The target is a DUF3617 domain-containing protein from unclassified Betaproteobacteria.

Target sequence: MTALLLTASAPVFAVAMQPGEWEFNSTTTSPLFATAQNSVFKYCVTKQDADNPEAWMARQSEKGECKLTPGERTADSMKWKMSCPRTNLHGSGAARLTGPATLEGEMKLAGNFQGHAVQMSTRMSGKRLGPCKS

Starting binder, a nanobody of 118 residues: QVQLQESGGGLVQPGGSLRLSCAASGSTSSIVVMGWYRQVPGKERELVATIVGGAFKFFADSARGRFTISRGNAKNTVYLQMNNLKPEDTAVYYCWSKLVTNLAKGTWGQGTQVTVSS

The predicted pose of the binder on its target:
């Protein structure tokens, strides 16, 4: 066990994000869409999720069309990379806690389709509403 | 030019399922995105789901967890599988698409009625 800042980055991020029911608000924009893609959704962040974001990302990668790879972490932030081989899109994301019960983040994806550049951008925010509903 | 034709709508009981299809014809090789909107009379069309390049998917909140979208690029058809349907899903469902060569303008289908009623 070490007290070094480098070894605390991931567990501190997981500990700093309070387990509970969170509401996320995201907006995705792209020339590919007729309108911005707005989403508000709730998600129960378990203590397991908060303590082990790498395992959470692995589960999301199994369900989705994109692979998520963890990147740099600090006490209150996390970065990741994305690779979407079926569409040949690649990108990255970052999220940070802006308080004990709030976060914000962003993602960008870019690539080529038939020689034309394509891109998408997402902004997101989250807030904890309380204990998870059963 | 791209033309879109929806099918698969109909009357279904709450809790039931429907699969909508949208066939694209014409100059379809450059279609980069396809998707579904729906419209209740007196309201604006609202997004249901989109799929980019046959794989990358977006869903409206009302659809997430209940609907899925898929596309076979070789067939130029997009599918919307709708499960656990509710009366508030009653609407005309429109297919739409964009070409990667013209991202400023999309193309709409004629629409197919979905009615969820007990």
């Amino acid at each position: 066990m070490t007290a070094l800042l480098l070894t605390a980055s991931a567990p501190v991020f997981a500990v700093a994000m309070q387990p509970g029911e969170w509401e996320f608000n995201s907006t995705t924009t792209s020339p590919l869409f007729a309108t911005a893609q707005n989403s508000v959704f709730k998600y129960c962040v378990t203590k397991q999720d908060a303590d082990n974001p790498e395992a959470w990302m692995a589960r999301q990668s199994e369900k989705g069309e994109c692979k998520l790879t963890p990147g740099e972490r600090t006490a209150d932030s996390m970065k990741w990379k994305m690779s979407c081989p079926r569409t040949n899109l690649h990108g990255s994301g970052a999220a940070r806690l802006t308080g004990p019960a709030t976060l914000e983040g962003e993602m960008k994806l870019a690539g080529n389709f038939q020689g034309h550049a394509v891109q998408m951008s997402t902004r997101m925010s989250g807030k904890r509403l309380g204990p998870c509903k059963s | 030019q791209v033309q879109l034709q929806e099918s698969g709508g109909g009357l279904v009981q709450p809790g039931g399922s429907l699969r909508l299809s949208c066939a694209a014809s014409g100059s379809t090789s450059s279609i980069v995105v396809m998707g579904w909107y729906r419209q209740v009379p007196g309201k604006e069309r609202e997004l249901v789901a989109t799929i980019v390049g046959g794989a990358f998917k977006f869903f409206a909140d009302s659809a997430r967890g209940r609907f899925t979208i898929s596309r076979g690029n070789a067939k130029n058809t997009v599918y919307l599988q709708m499960n656990n349907l509710k009366p508030e899903d009653t609407a005309v469902y429109y297919c739409w698409s964009k070409l990667v060569t013209n991202l400023a303008k999309g193309t709409w289908g004629q629409g197919t009625q979905v009615t969820v009623s007990s």

The site combines strands and loops. It offers hydrophobic side chains, including target L32, F33, F113 and M120, alongside polar ones such as target T35, Q37, S39 and Q114.

Every structure and binding outcome here is computed, and none is measured. Numbering runs sequentially along each chain and follows no antibody scheme. Mutations are always in the binder, and each variant is built on and compared with the incumbent, the best design so far.

Q: Binder L103, in CDR3, rests against target P31. Is L103V predicted to let the binder engage the target more strongly?

A: No, far less strongly, and the starting design remains the incumbent. The variant has no reliable pose. Valine is shorter than leucine and branches closer to the backbone, so it may fit this loop position poorly.

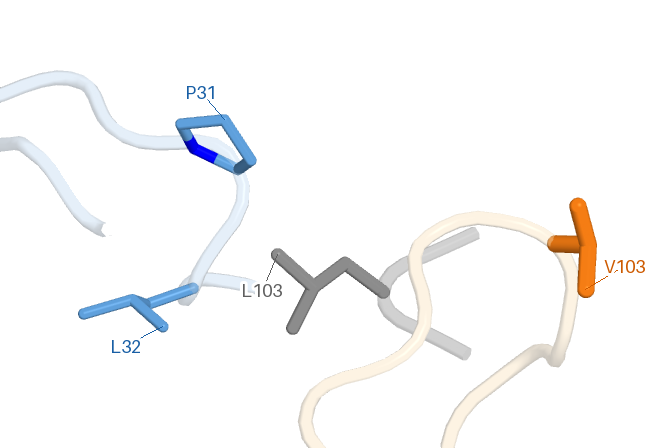
L103V is shown near target P31 and L32, with the old side chain gray, the new one orange and target residues blue. Dashes in these pictures mark polar contacts in a single prediction; a bond that most other predictions lack is treated as absent in the text.

Q: Is predicted complex formation favoured or disfavoured by L103Y, which replaces the same leucine beside target P31 with an aromatic residue?

A: Strongly disfavoured, so leucine stays. Again the binder cannot be placed with confidence. Since a smaller and a larger side chain both fail, leucine's particular shape probably matters.

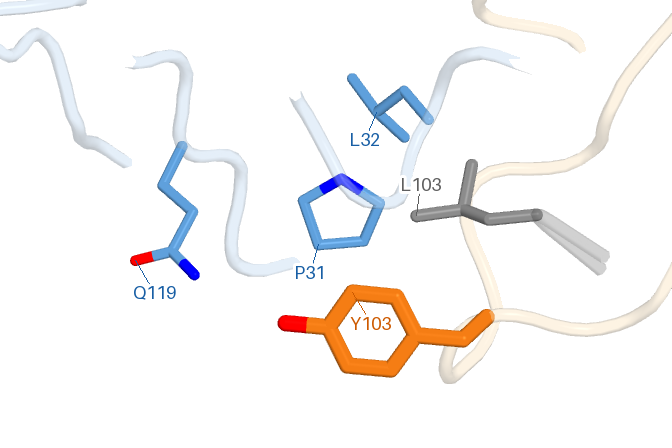
L103Y is shown with target P31, L32 and Q119.

Q: Binder V32, in CDR1, lies against target L32 and F113. If we swap in V32I, is the binder expected to hold on any differently?

A: Not really, and the incumbent is kept. Isoleucine preserves both contacts and reaches target V118, while binder L103 leaves target P31. The gain and loss may cancel, and the result suggests that losing this proline contact alone does not explain the failures at binder position 103.

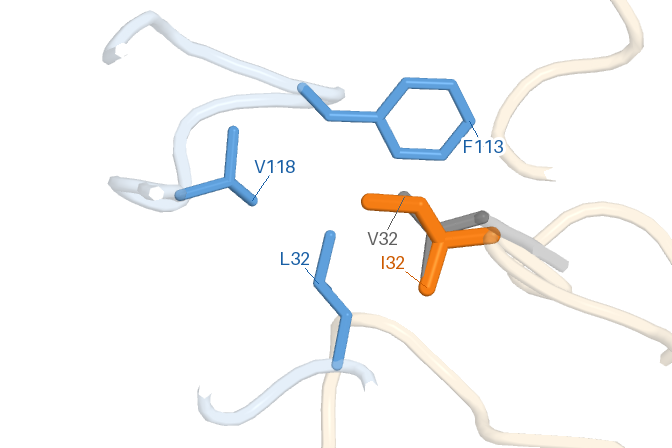
V32I is shown with target L32, F113 and V118.

Q: Binder I31, in CDR1, only grazes target F113. Is the effect of I31V on predicted affinity enhancing, neutral or detrimental?

A: Detrimental, so it is dropped. Valine makes no lasting target contact. Hydrogen bonds from binder S29 to target Q114 and from binder R64 to target S39 disappear, as does the packing of binder D61 against that serine. Isoleucine may help indirectly, by supporting the loop's shape.

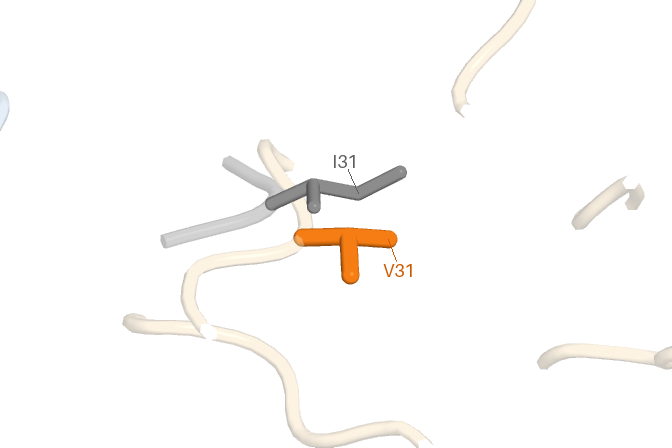
I31V is shown with no target residue near enough to draw.

Q: Binder V32 contacts target L32 and F113, and binder V33 brushes target L32. Binder F58, in CDR2, sits among target T28, F33, Q37 and M120, while binder K98, in CDR3, meets target P31 and L32. Will V32I+V33D+F58V+K98R give stronger modelled engagement?

A: No, far weaker, and none is kept. No dependable pose emerges. V32I is neutral alone, which casts suspicion on the others. Adding a charge near a hydrophobic patch or removing an aromatic ring could each be costly, but their effects cannot be separated.

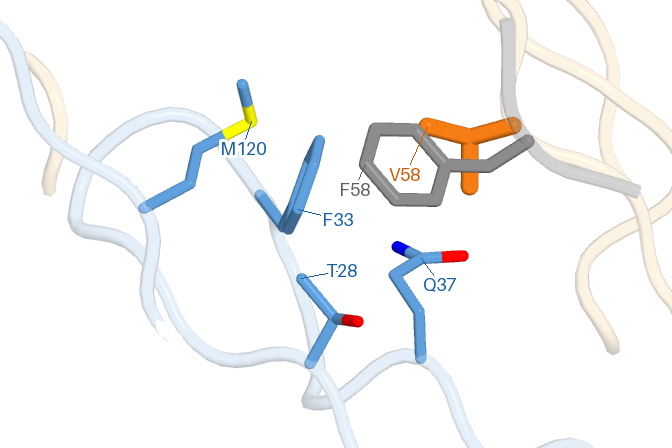
F58V is shown with target T28, F33, Q37 and M120.

Q: Binder K98 hydrogen-bonds to the backbone of target P31 and leans on target L32. Does K98I favour or disfavour the computed complex?

A: It heavily disfavours it, so lysine stays. The variant's placement is uncertain. Lysine offers a long hydrocarbon stem with a hydrogen-bond donor at its tip, and isoleucine's lack of both reach and donor is a plausible cause.

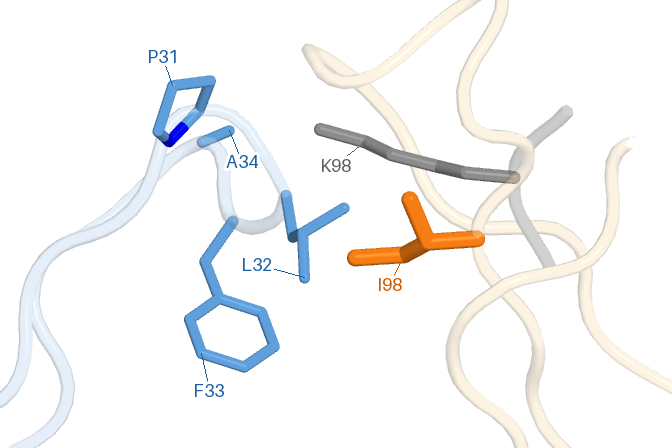
K98I is shown with target P31, L32, F33 and A34.

Q: Binder V100, in CDR3, touches target F113 and H116. With V100R swapped in, does the predicted hold change?

A: It is about the same, and the incumbent stands. Arginine finds no stable partner and the pose shifts. Binder V32 trades target L32 and F113 for target H116, and binder S29 loses its bond to target Q114. Binder Y37 gains packing against target A34 and a hydrogen bond to its backbone, which may compensate.

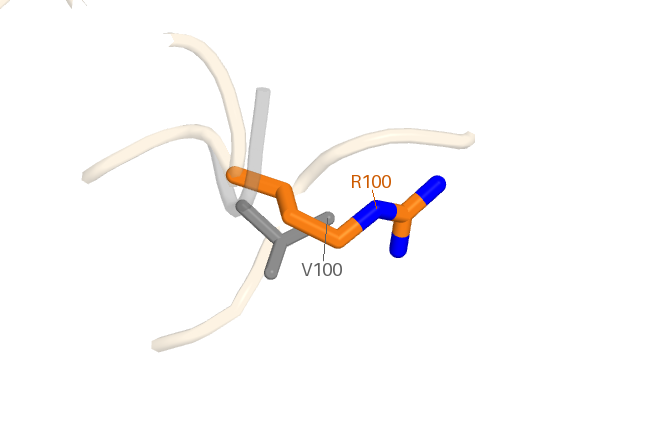
V100R is shown with no target residue near enough to draw.

Q: Binder F56, in CDR2, contacts target C66, C84, L109 and M120, and binder F58 contacts target T28, F33, Q37 and M120. Binder T101 and L103 touch target H116 and P31, respectively. How should F56Y+F58H+T101S+L103M be classified for predicted affinity?

A: Severely detrimental, and the set is discarded. There is no trustworthy pose to inspect. More polar rings may suit this largely hydrophobic surface poorly, and binder position 103 is already sensitive, but no single mutation can be blamed.

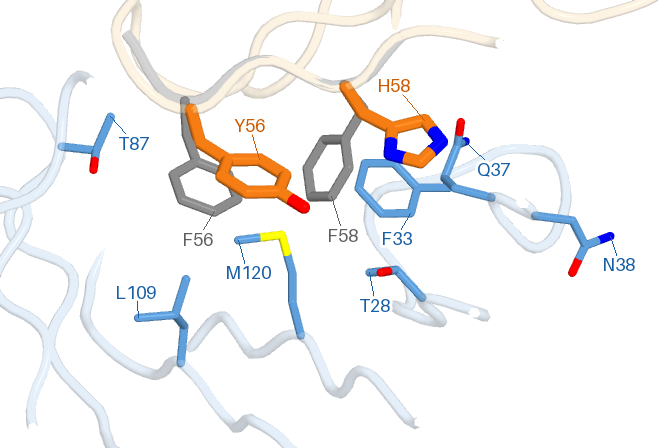
F56Y+F58H is shown with target residues including F33, Q37, L109 and M120.

Q: Binder V33, in CDR1, makes only glancing contact with target L32. Will V33L strengthen predicted engagement?

A: No, it weakens it, so valine stays. Leucine gains no steady contact. Binder L47 loses target Q37, binder F58 loses target M120, and binder D61 loses its hydrogen bond to target S39. The extra bulk may disturb how the binder seats.

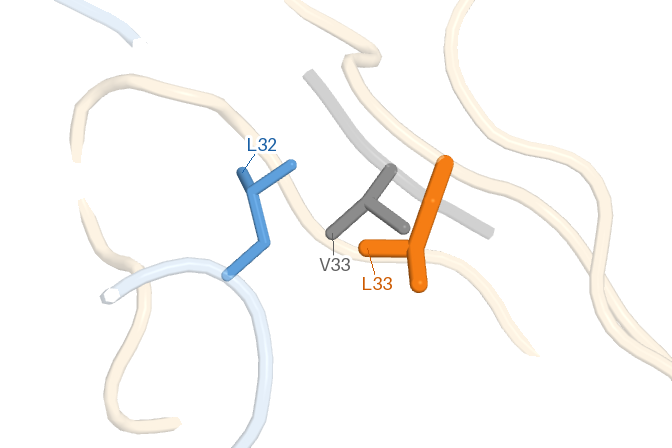
V33L is shown with target L32.

Q: I31F puts a ring in place of the binder isoleucine that skims target F113. Is modelled complex formation favoured or disfavoured?

A: Disfavoured, and the incumbent is unchanged. The pose is too uncertain for contacts to explain why. With valine also worse, isoleucine may be the best fit of the three within the binder's own loop.

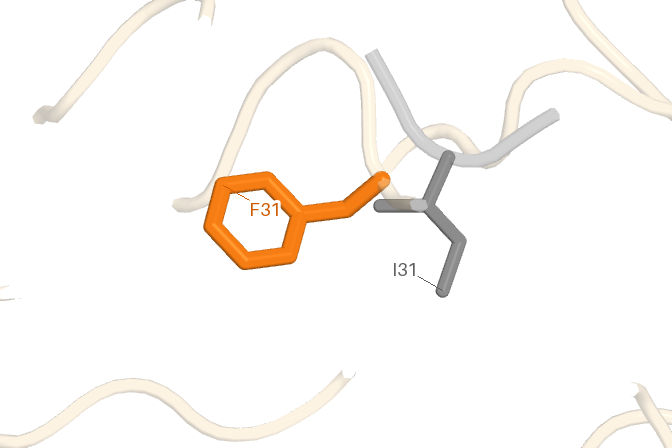
I31F is shown with no target residue near enough to draw.

Q: Binder G53, in CDR2, scarcely reaches target T87 and F113. If we swap in G53L, does the modelled binder hold on any differently?

A: Yes, it is predicted to hold on better, and this variant becomes the incumbent. Leucine nestles against target L89 and F113, probably filling hydrophobic space that glycine leaves empty. Binder S30 gains a hydrogen bond to target Q114, and binder F56 reaches target T87. These gains apparently outweigh the contacts lost between binder L47 and target Q37 and between binder D61 and target S39.

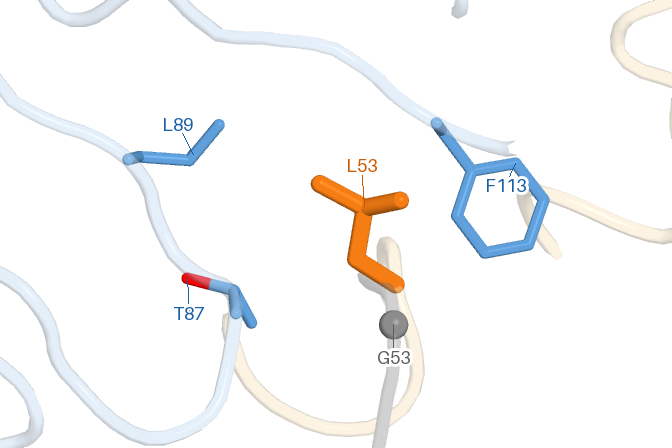
G53L is shown with target T87, L89 and F113.

Q: Binder V100 still lies against target F113 and H116. Is V100P enhancing, neutral or detrimental for computed affinity?

A: Detrimental, so it is not carried forward. Proline keeps target H116 but loses target F113. Arginine gives up both without penalty in the earlier background, so proline's constraint on the backbone may matter more than the missing contact.

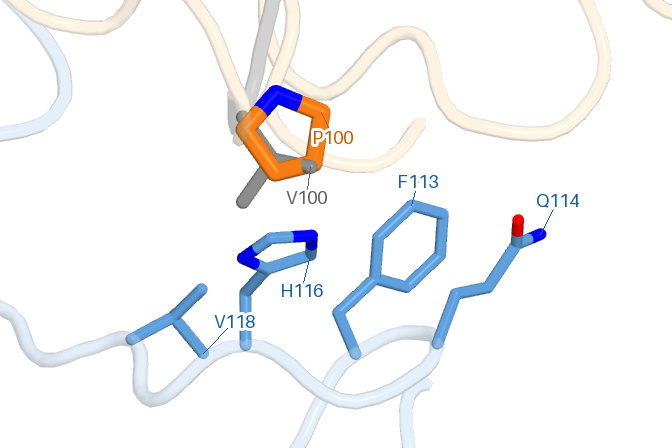
V100P is shown with target F113, Q114, H116 and V118.

Q: Binder V33 grazes target L32, binder V52 touches target F33, and binder F58 touches target T28, F33 and Q37. Binder F56 now spans target E65, C66, C84, T87, L89, L109 and M120. Is V33I+V52L+F56R+F58L expected to make the binder engage more strongly?

A: No, much less strongly, and the incumbent stays. No convincing pose is found. Burying arginine's charge in a mostly nonpolar pocket could be expensive, as could losing the ring at binder position 58, but neither is tested alone.

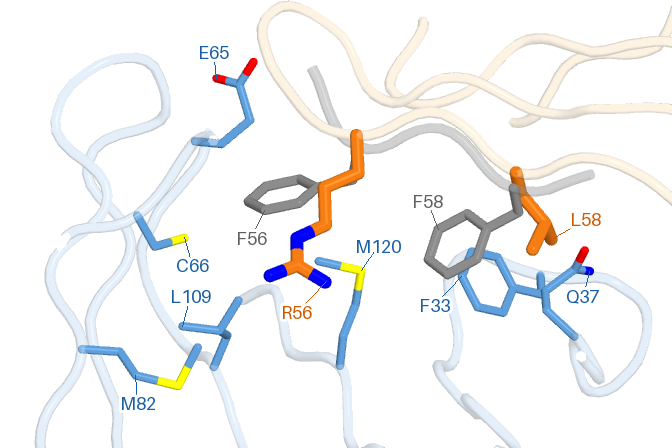
F56R+F58L is shown with target residues including F33, Q37, E65, L109 and M120.

Q: F56L alone replaces the ring in that same pocket, lined by target C66, L109, M120 and their neighbours, with a smaller aliphatic side chain. Is predicted complex formation favoured or disfavoured?

A: Favoured, and F56L joins G53L in the incumbent. Of the ring's partners, leucine retains only target M120. Elsewhere, binder L47 regains target Q37, binder V52 regains target L32, and binder A55 moves from target E65 to R86. A smaller side chain that is still hydrophobic may let the surrounding surface settle better.

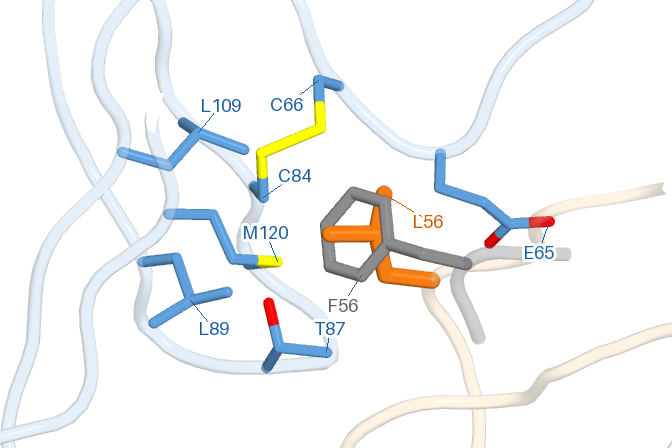
F56L is shown with target residues including E65, C66, L89, L109 and M120.

Q: Binder S30, in CDR1, hydrogen-bonds to target Q114, and binder K57, in CDR2, brushes target E65. Binder A104 and G106, in CDR3, have no persistent target contact. Does swapping in S30F+K57T+A104S+G106A alter the predicted hold?

A: Yes, it improves, and all four mutations enter the incumbent. Binder F30 packs against target Q114 in place of the hydrogen bond, while the other three new residues make no steady contact. Binder Y37 gains packing with target A34, and binder K98 gains a hydrogen bond to the backbone of target F33. The new ring may contribute, but indirect effects are also possible, so the credit belongs to the set.

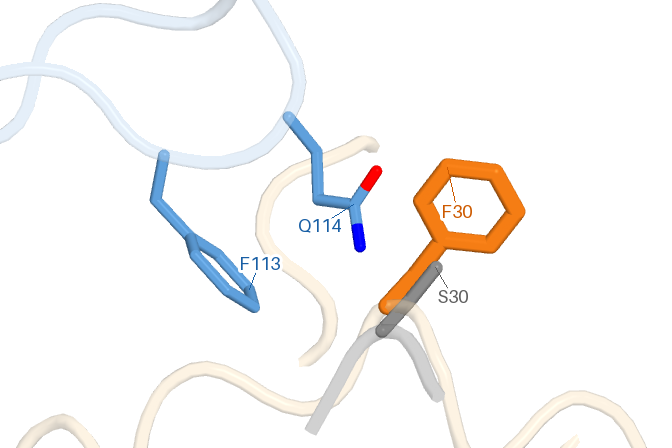
S30F is shown with target F113 and Q114.

The best design overall carries S30F+G53L+F56L+K57T+A104S+G106A. It is predicted to bind far better than the start, with a confidently modelled interface.

Final sequence: QVQLQESGGGLVQPGGSLRLSCAASGSTSFIVVMGWYRQVPGKERELVATIVLGALTFFADSARGRFTISRGNAKNTVYLQMNNLKPEDTAVYYCWSKLVTNLSKATWGQGTQVTVSS

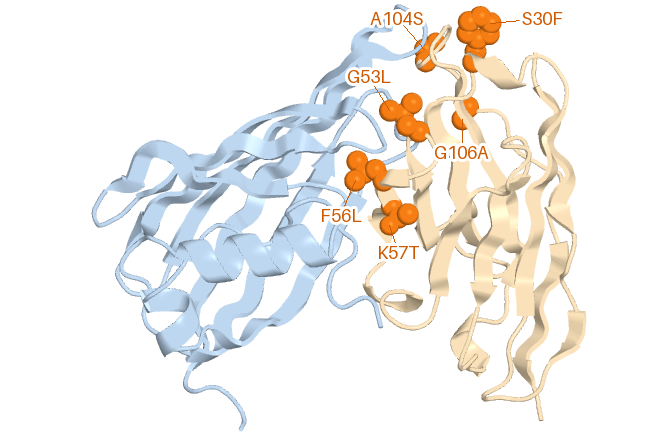
The whole final complex shows the target in pale blue and the binder in pale orange, with side chains that differ from the start as orange spheres.

The predictions favour a binder that covers this target's hydrophobic patches with well-fitted nonpolar side chains. In CDR2, that means leucine at position 53, reaching target L89 and F113, and leucine over phenylalanine at position 56, beside target M120. Binder F58 spans target T28, F33, Q37 and M120. Every variant replacing it fares far worse, though always with other mutations present. Binder V32, W96 and L103 cover the target loop from P31 to F33, while binder F30 and V100 meet the stretch from target F113 to H116.

Polar contacts complete the modelled interface. Binder K98 supplies a long hydrogen-bond donor for the backbone of target P31 and F33. In the framework, binder Y37 bonds to target T35, and binder D61 and R64 bond to target S39.

The predictions argue against valine or tyrosine at binder position 103, isoleucine at 98 and proline at 100, and more tentatively against added polarity or charge at 33, 56 and 58. They also favour leaving binder I31 and V33 alone: both have only marginal target contact at the start, yet even conservative changes there weaken predicted binding.